How does a binder grip a surface where greasy and charged side chains sit side by side? The site on this target, the addiction module toxin RelE from Candidatus Roizmanbacteria, posed that problem. It was largely helical, with leucines and aromatic rings set among arginines, asparagines and a lysine, so a partner had to cover the nonpolar patches without stranding the polar groups.

The target sequence, possibly one domain of the protein, was: MYSIYLYKSRTDRPIIEKFIDSMDKDMQVRVRNAMRLLQTYGLVLLHNDFVRKIHQHPDIYELRLKGSIHIRLLFFLYNHSSFVIVHGYIKKSQKLPRRDIDIALKRVREFE

The starting binder was this nanobody: EVQLVESGGGLVQTGGSLRLSCTASGSSISDLVLGWYRQVPGTQYELVAGILNSDTTNYEDSVKGRFTISRDNAKNTLYLQMNSLKPEDTGMYYCAGFRLDNADGSWGQGTQVTVSS

Computed backbone of the complex, before any changes:
């Protein structure tokens, strides 16, 4: 079973917690369920539409939640046992999320 | 909206067997990620066994080789076959089901398993 951590900025701002807290209660419950599934099954979930690999070297993954709004959480595996969620955004189009990937990349590299 | 009801718990001696059932109503289990979770007093819930909608299974290390998760989509039922039971398997066992597309989830009310010496 994996540990789940939420990224905080260098000034200790709880960026991911604030993103989650901005949602209604139903979506907050679903996000927490999704994190439980990630904690439980890890990258076995890559065989489903629920988790996708969106970047290599470093590896960055996307947790995907459909609903009235489409939520994306970007995360990476740290130290073989911990998933760190580094970015969250609302998917508004089918375009590649390059800005969001770049944000996640910068944050992942802080752990190097 | 799926509702989950567990059954099959009870008192059993060490080395015994039990089969837990979880019957769903309100919608089909075929598209759910399903699992059995347990809580011993004073602890958090831990996964016992899970089954993905692809039928890929995952087991907690202490139950591997003793417990088998399975499902019967036609009966809308999830099972946990528990063999070679030990006192440390004692706890409240919960069935849970989650949709992967939106992570909507439901939990049963639980069924007690007590393994005596």
């Amino acid at each position: 079973m994996y540990s789940i951590y939420l990224y905080k900025s260098r000034t200790d701002r709880p960026i991911i917690e604030k993103f989650i807290d901005s949602m209604d209660k139903d979506m907050q419950v679903r996000v927490r369920n999704a994190m439980r599934l990630l904690q439980t099954y890890g990258l076995v979930l890559l065989h489903n539409d629920f988790v996708r690999k969106i970047h290599q070297h470093p590896d960055i993954y996307e947790l995907r939640l459909k609903g009235s709004i489409h939520i994306r959480l970007l995360f990476f595996l740290y130290n073989h046992s911990s998933f760190v969620i580094v970015h969250g955004y609302i998917k508004k189009s089918q375009k590649l999320p390059r800005r969001d990937i770049d944000i996640a990349l910068k944050r992942v590299r802080e752990f190097e | 909206e799926v509702q989950l009801v567990e059954s099959g718990g009870g008192l059993v001696q060490t080395g015994g067997s039990l089969r837990l059932s979880c019957t769903a109503s309100g919608s089909s289990i075929s598209d759910l990620v399903l699992g059995w979770y347990r809580q011993v007093p004073g602890t958090q819930y831990e996964l016992v066994a899970g089954i993905l909608n692809s039928d890929t299974t995952n087991y907690e290390d202490s139950v591997k080789g003793r417990f088998t998760i399975s499902r019967d989509n036609a009966k809308n039922t999830l099972y946990l076959q528990m063999n070679s039971l030990k006192p440390e398997d004692t706890g409240m066992y919960y069935c849970a089901g989650f949709r992967l597309d939106n992570a909507d989830g439901s939990w049963g009310q639980g069924t007690q398993v007590t393994v005596s010496s």

Residues are numbered sequentially along each chain, with no antibody scheme. Every structure and binding effect here was predicted by a model, and none is an experimental finding.

At the outset, the binder's Val33, Leu52 and Asn58 gathered around the target's Tyr41. From CDR3, Phe98 lay against the target's Asn33 and Leu37, Leu100 reached Asn48 and Phe50, and Ala103 nestled among Arg30, Asn33 and Ala34. Each variant was built on the best design so far, the incumbent, and compared with it.

With Leu52Met/Phe98Asn/Asn102Gly, the binder was predicted to hold the target far less firmly. No reliable complex emerged. Swapping the ring at binder position 98 for a small amide plausibly uncovered the target's Leu37, although the methionine beside Tyr41 or the more flexible glycine could have shared the blame.

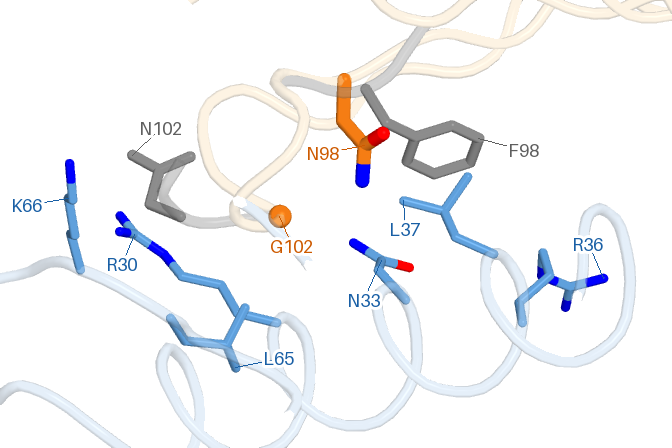
Phe98Asn and Asn102Gly laid onto the earlier design's pose near target Asn33, Leu37 and Lys66, with old side chains gray, new ones orange and target residues blue. Only one of the repeated predictions is pictured each time, with dashes for its possible hydrogen bonds; a bond that most other predictions lack is treated as absent in the text.

For predicted binding, Ile51Leu/Thr56Gly/Leu100Glu was strongly detrimental. The model could not place this variant with confidence. The binder's Ile51 had only grazed the target and Thr56 had no lasting contact, so suspicion fell on the glutamate, which put a charge where leucine had met the target's Phe50.

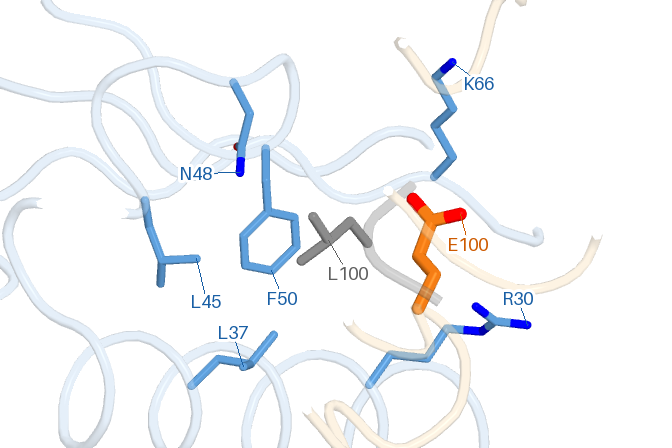
Leu100Glu, with target Leu37, Leu45, Asn48 and Phe50.

Phe98Trp/Leu100Pro/Ala103Asn yielded a much looser binder in the prediction. Again the pose was uncertain. The substitutions enlarged the ring against the target's Leu37, constrained the CDR3 backbone near Phe50 and put an amide beside Ala34, and any of these might have spoiled the fit.

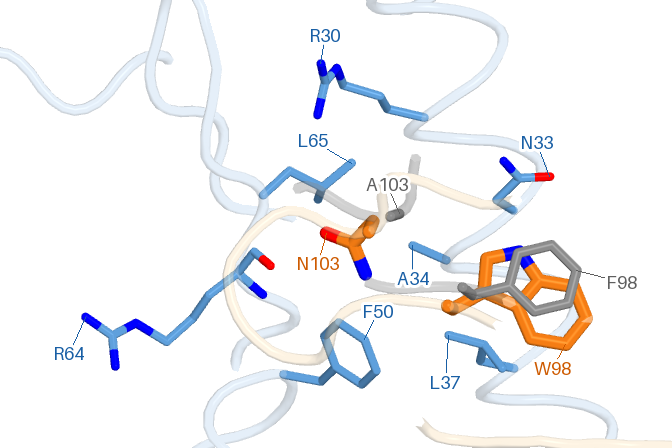
Ala103Asn and Phe98Trp, with target Arg30, Asn33, Ala34 and Leu37.

With Gly50Ser/Asp101Gln/Gly105Phe, the modelled hold on the target was far weaker. There was no dependable structure to inspect. The binder's Asp101 had bonded to the target's Lys66 through its backbone, which glutamine could also do. The glycines had skimmed Tyr41 and Asn33, and perhaps left little room for side chains as large as these.

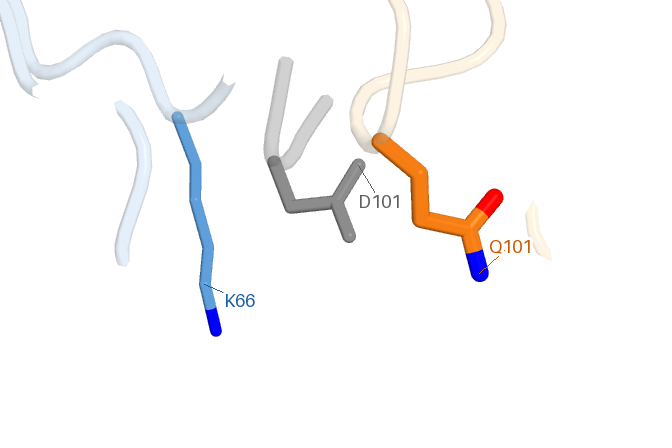
Asp101Gln, with target Lys66.

For binding to the target, Asn58Thr/Asn102Thr/Gly105Ala was predicted to be beneficial. The binder's Thr58 gave up asparagine's hydrogen bond to the backbone of the target's Thr40 but stayed against Tyr41. Thr102 settled onto Lys66, which asparagine had only brushed, while Ala105 remained marginal. The unchanged Asp104 also gained a salt bridge to the target's Arg30. These gains may have outweighed the lost bond, though no single substitution could claim the credit. All three were carried forward.

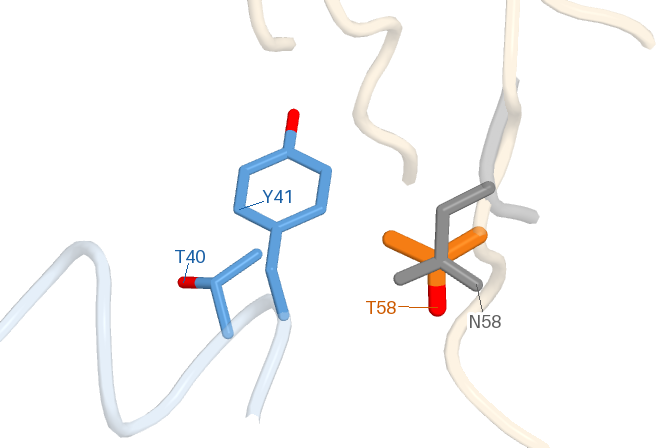
Asn58Thr, with target Thr40 and Tyr41.

Val33Phe, applied to this new incumbent, yielded a looser predicted binder. Valine had touched the target's Leu37 and Tyr41, whereas phenylalanine kept Leu37, left Tyr41 and reached Leu45, Asn48 and Phe50. The binder's Leu100 lost Phe50, and Ala103 traded Arg30 for Phe50. The ring apparently won its contacts at its neighbors' expense.

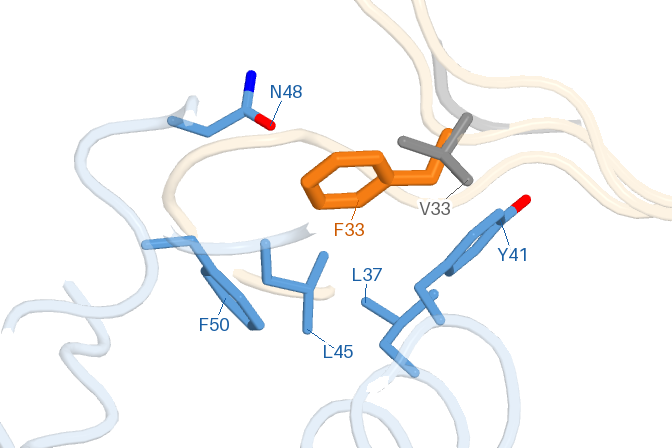
Val33Phe, with target Leu37, Tyr41, Leu45, Asn48 and Phe50.

With Leu52Ile, the binder was expected to hold the target more firmly. Both isomers rested on the target's Tyr41, so the contacts did not explain the gain. Branching nearer the backbone may have suited the local shape. This variant became the incumbent.

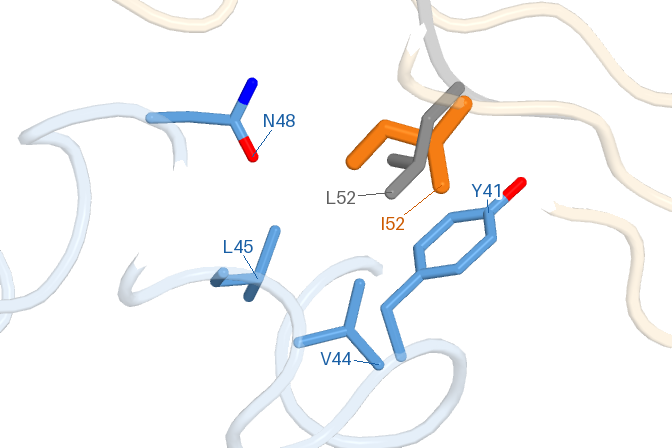
Leu52Ile, with target Tyr41, Val44, Leu45 and Asn48.

For modelled binding, Asn53Gly/Phe98Leu/Asp101Ile was highly detrimental. Glycine removed the binder's hydrogen bond to the target's Asn48. Leu98 still reached Asn33 and Leu37 but lost Arg36, which phenylalanine had by then been touching. Ile101 preserved the backbone bond to Lys66 and added packing there, apparently too little to compensate.

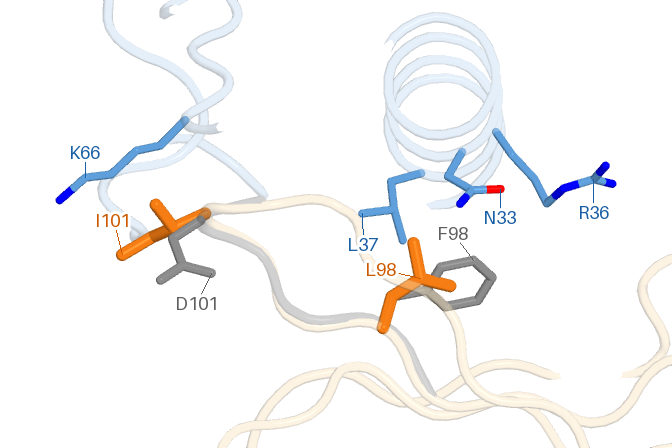
Asp101Ile and Phe98Leu, with target Asn33, Arg36, Leu37 and Lys66.

Leu100Trp produced a far looser binder in the model. The indole retained leucine's contacts with the target's Asn48 and Phe50 and added Leu45. Elsewhere, a backbone hydrogen bond to Tyr41 passed from the binder's Ile51 to its Leu34, and the binder's Tyr37 lost the target's Arg36. The bulky ring may have shifted the interface, but the contacts did not readily account for so large a penalty.

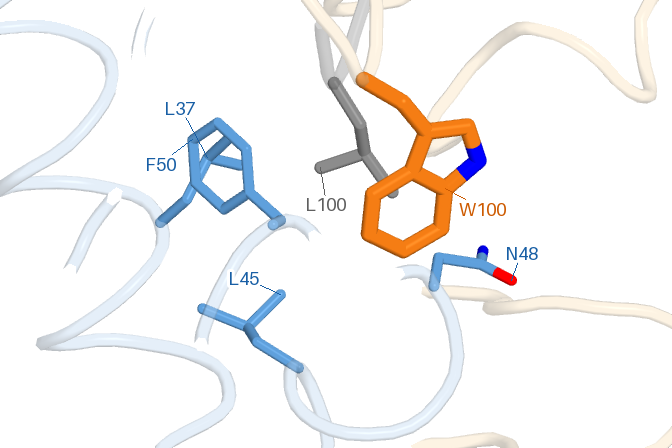
Leu100Trp, with target Leu37, Leu45, Asn48 and Phe50.

With Asp31Asn/Ile52Leu/Leu100Trp, the predicted hold on the target was firmer. The binder's restored Leu52 spread from the target's Tyr41 across Val44, Leu45, His47 and Asn48, while Trp100 now only skimmed Asn48, Phe50 and Lys66. Position 31 had no stable contact before or after. The binder's Tyr37 gained packing and a hydrogen bond with the target's Thr40, and Ala103 lost Arg30.

The backbone bond switched to Leu34 and Tyr37 left Arg36, just as with tryptophan alone, so those changes could not explain the opposite outcomes. Leucine and tryptophan had each fared worse in an earlier comparison, which suggested that their value depended on their company, possibly including Asn31. All three substitutions were kept.

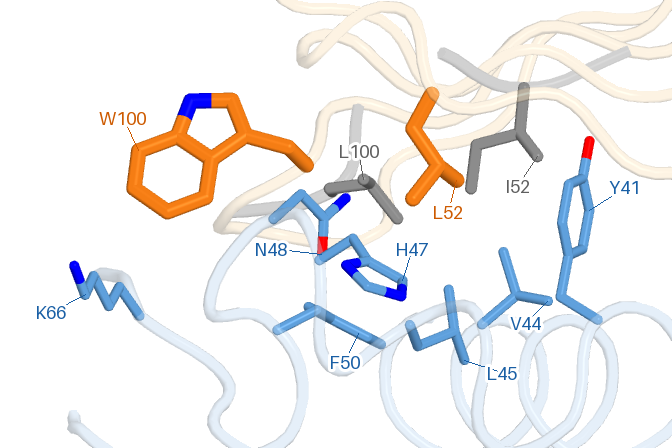
Ile52Leu and Leu100Trp, with target Tyr41, Val44, Leu45, His47, Asn48 and Phe50.

For binding, Ser54Asn/Thr56Val/Asp101Glu was computed to be detrimental. Each new residue did its predecessor's job: Asn54 bonded to the backbone of the target's His47, Val56 lay against that histidine, and Glu101 held Lys66. However, the binder's Leu52 lost Leu45 and His47 as Trp100 settled onto Asn48 and Asp49. The cost may therefore have come from disturbing Leu52.

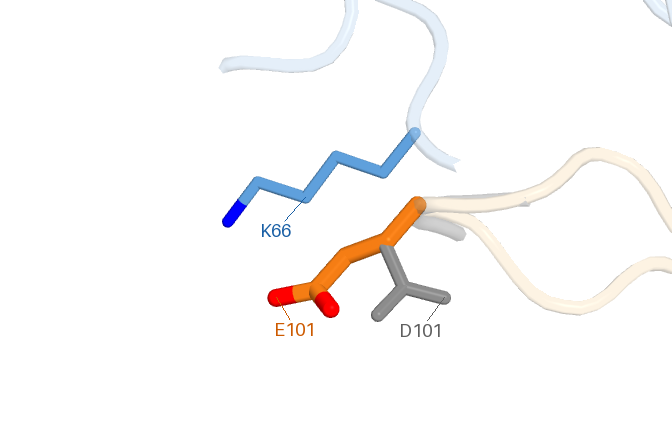
Asp101Glu, with target Lys66.

Leu52Asp/Asn53Gln/Phe98Leu, applied to the same incumbent, gave a much looser predicted binder. No trustworthy pose was found. Aspartate brought a charge to the largely nonpolar patch around the target's Tyr41, Val44 and Leu45, where burial would probably be costly. The variant also lengthened the side chain that bonded to Asn48 and removed the ring at position 98, so the cause remained open.

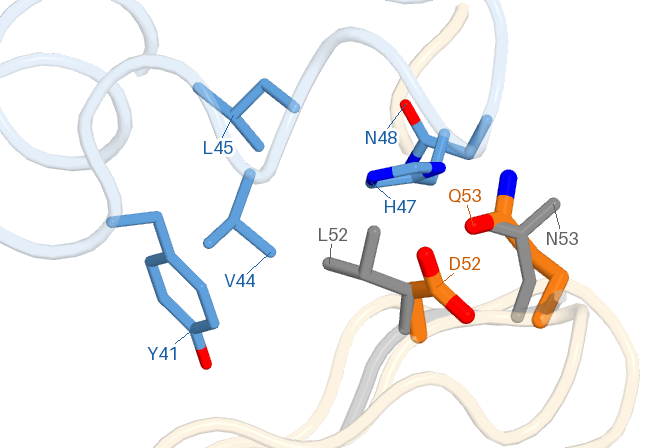
Leu52Asp and Asn53Gln laid onto the earlier design's pose, with target Tyr41, Val44, Leu45, His47 and Asn48.

With Ala103Val, the binder was modelled as holding the target less firmly. Valine kept alanine's backbone hydrogen bond to the target's Asn33 and its packing with Asn33, Ala34 and Phe50, yet the binder's Leu52 lost Asn48. The extra methyl groups found no new partner and may have nudged the binder out of place.

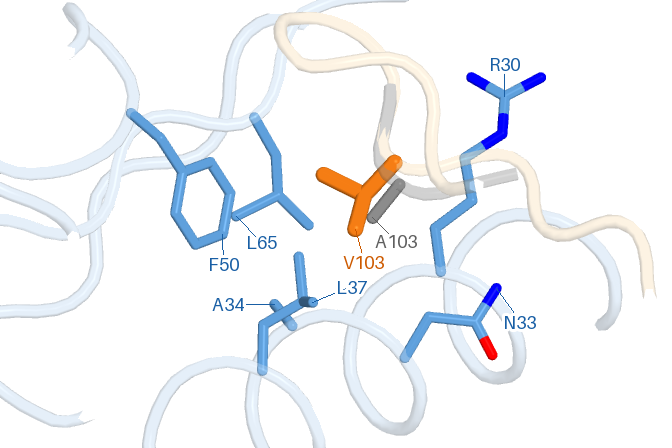
Ala103Val, with target Asn33, Ala34, Leu37 and Phe50.

For predicted binding, Ala103Asn was severely detrimental. The model no longer settled on a complex. Together with the valine result, this suggested a tight space beside the target's Ala34 and Phe50, where bulk was unwelcome and polar bulk more so. The same substitution might have sufficed to sink the earlier variant that contained it.

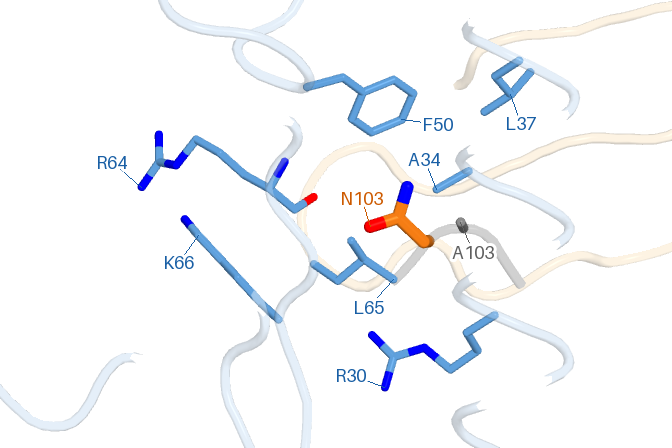
Ala103Asn, with target Arg30, Ala34, Leu37 and Phe50.

Gly50Asp/Thr58Val/Thr102Ala yielded a far looser binder in the calculation. Its placement was unreliable. Valine resembled the threonine that had rested on the target's Tyr41 and Val44, and Thr102 by then made only glancing contacts. Aspartate crowding Tyr41 seemed the likeliest culprit, consistent with the earlier variant carrying Gly50Ser, though position 50 was never changed alone.

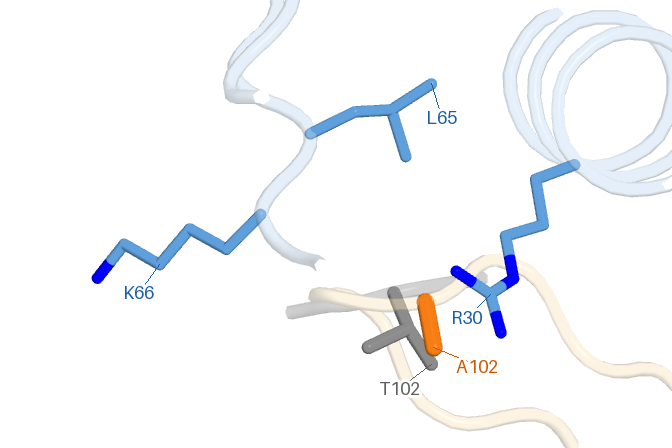
Thr102Ala laid onto the earlier design's pose, with target Arg30, Leu65 and Lys66.

With Asn53Arg/Ser54Asp/Asp101Lys, the binder was predicted to grip the target less firmly. Lys101 kept the backbone bond to the target's Lys66 and formed a salt bridge with Asp49, while Trp100 gained packing on Asp49 and Phe50. But Arg53 and Asp54 forfeited the hydrogen bonds to Asn48 and the His47 backbone, Leu52 lost Asn48, and Ala103 lost its packing on Asn33. The new ion pair evidently did not repay those losses.

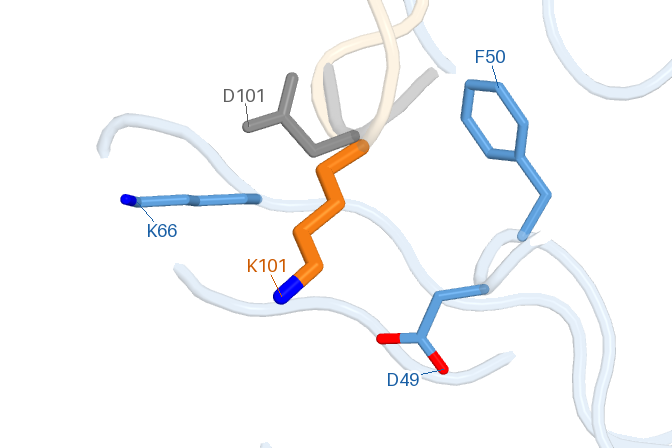
Asp101Lys, with target Asp49, Phe50 and Lys66.

The best design overall was thus the one reached through Asp31Asn/Ile52Leu/Leu100Trp. It differed from the start by Asp31Asn/Asn58Thr/Leu100Trp/Asn102Thr/Gly105Ala, with position 52 back at leucine. It was predicted to bind far better than the starting nanobody, through a confidently modelled interface.

Its sequence was: EVQLVESGGGLVQTGGSLRLSCTASGSSISNLVLGWYRQVPGTQYELVAGILNSDTTTYEDSVKGRFTISRDNAKNTLYLQMNSLKPEDTGMYYCAGFRWDTADASWGQGTQVTVSS

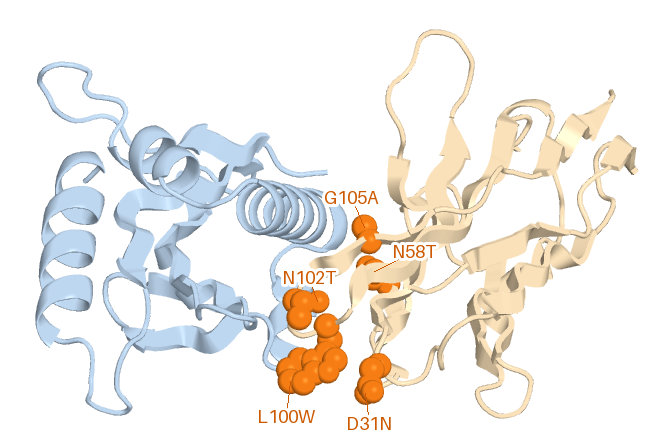
The whole final complex, with the target pale blue, the binder pale orange and the side chains that differ from the start as orange spheres.

So what did this target want? The predictions favored nonpolar cover for its Tyr41 and the neighboring Val44 and Leu45. On the binder, that meant a branched hydrophobic residue at 52, leucine or isoleucine depending on context, supported by compact Val33 and Thr58 and by framework Leu47. Along the target's Asn33, Arg36 and Leu37, the favored designs kept Phe98, although it was never replaced in isolation, with Trp107 against Arg36. Position 103 did best as a small alanine.

Around that packing, the preferred design used short polar side chains: Asn53 for the target's Asn48, Ser54 for the His47 backbone and Asp104 for Arg30. The binder's Tyr37 bonded to Thr40, while the backbones of Leu34, Asp101 and Ala103 bonded to Tyr41, Lys66 and Asn33, respectively.

The predictions disfavored phenylalanine at binder position 33 and valine or asparagine at 103. Less conclusively, they argued against acids at 50, 52 and 100, and against surrendering the CDR2 hydrogen bonds. Tryptophan at 100 was favored only alongside Leu52 and Asn31. Larger side chains often touched more of this target while predicted binding fell, so the modelled advantage lay with residues that fitted together with their neighbors.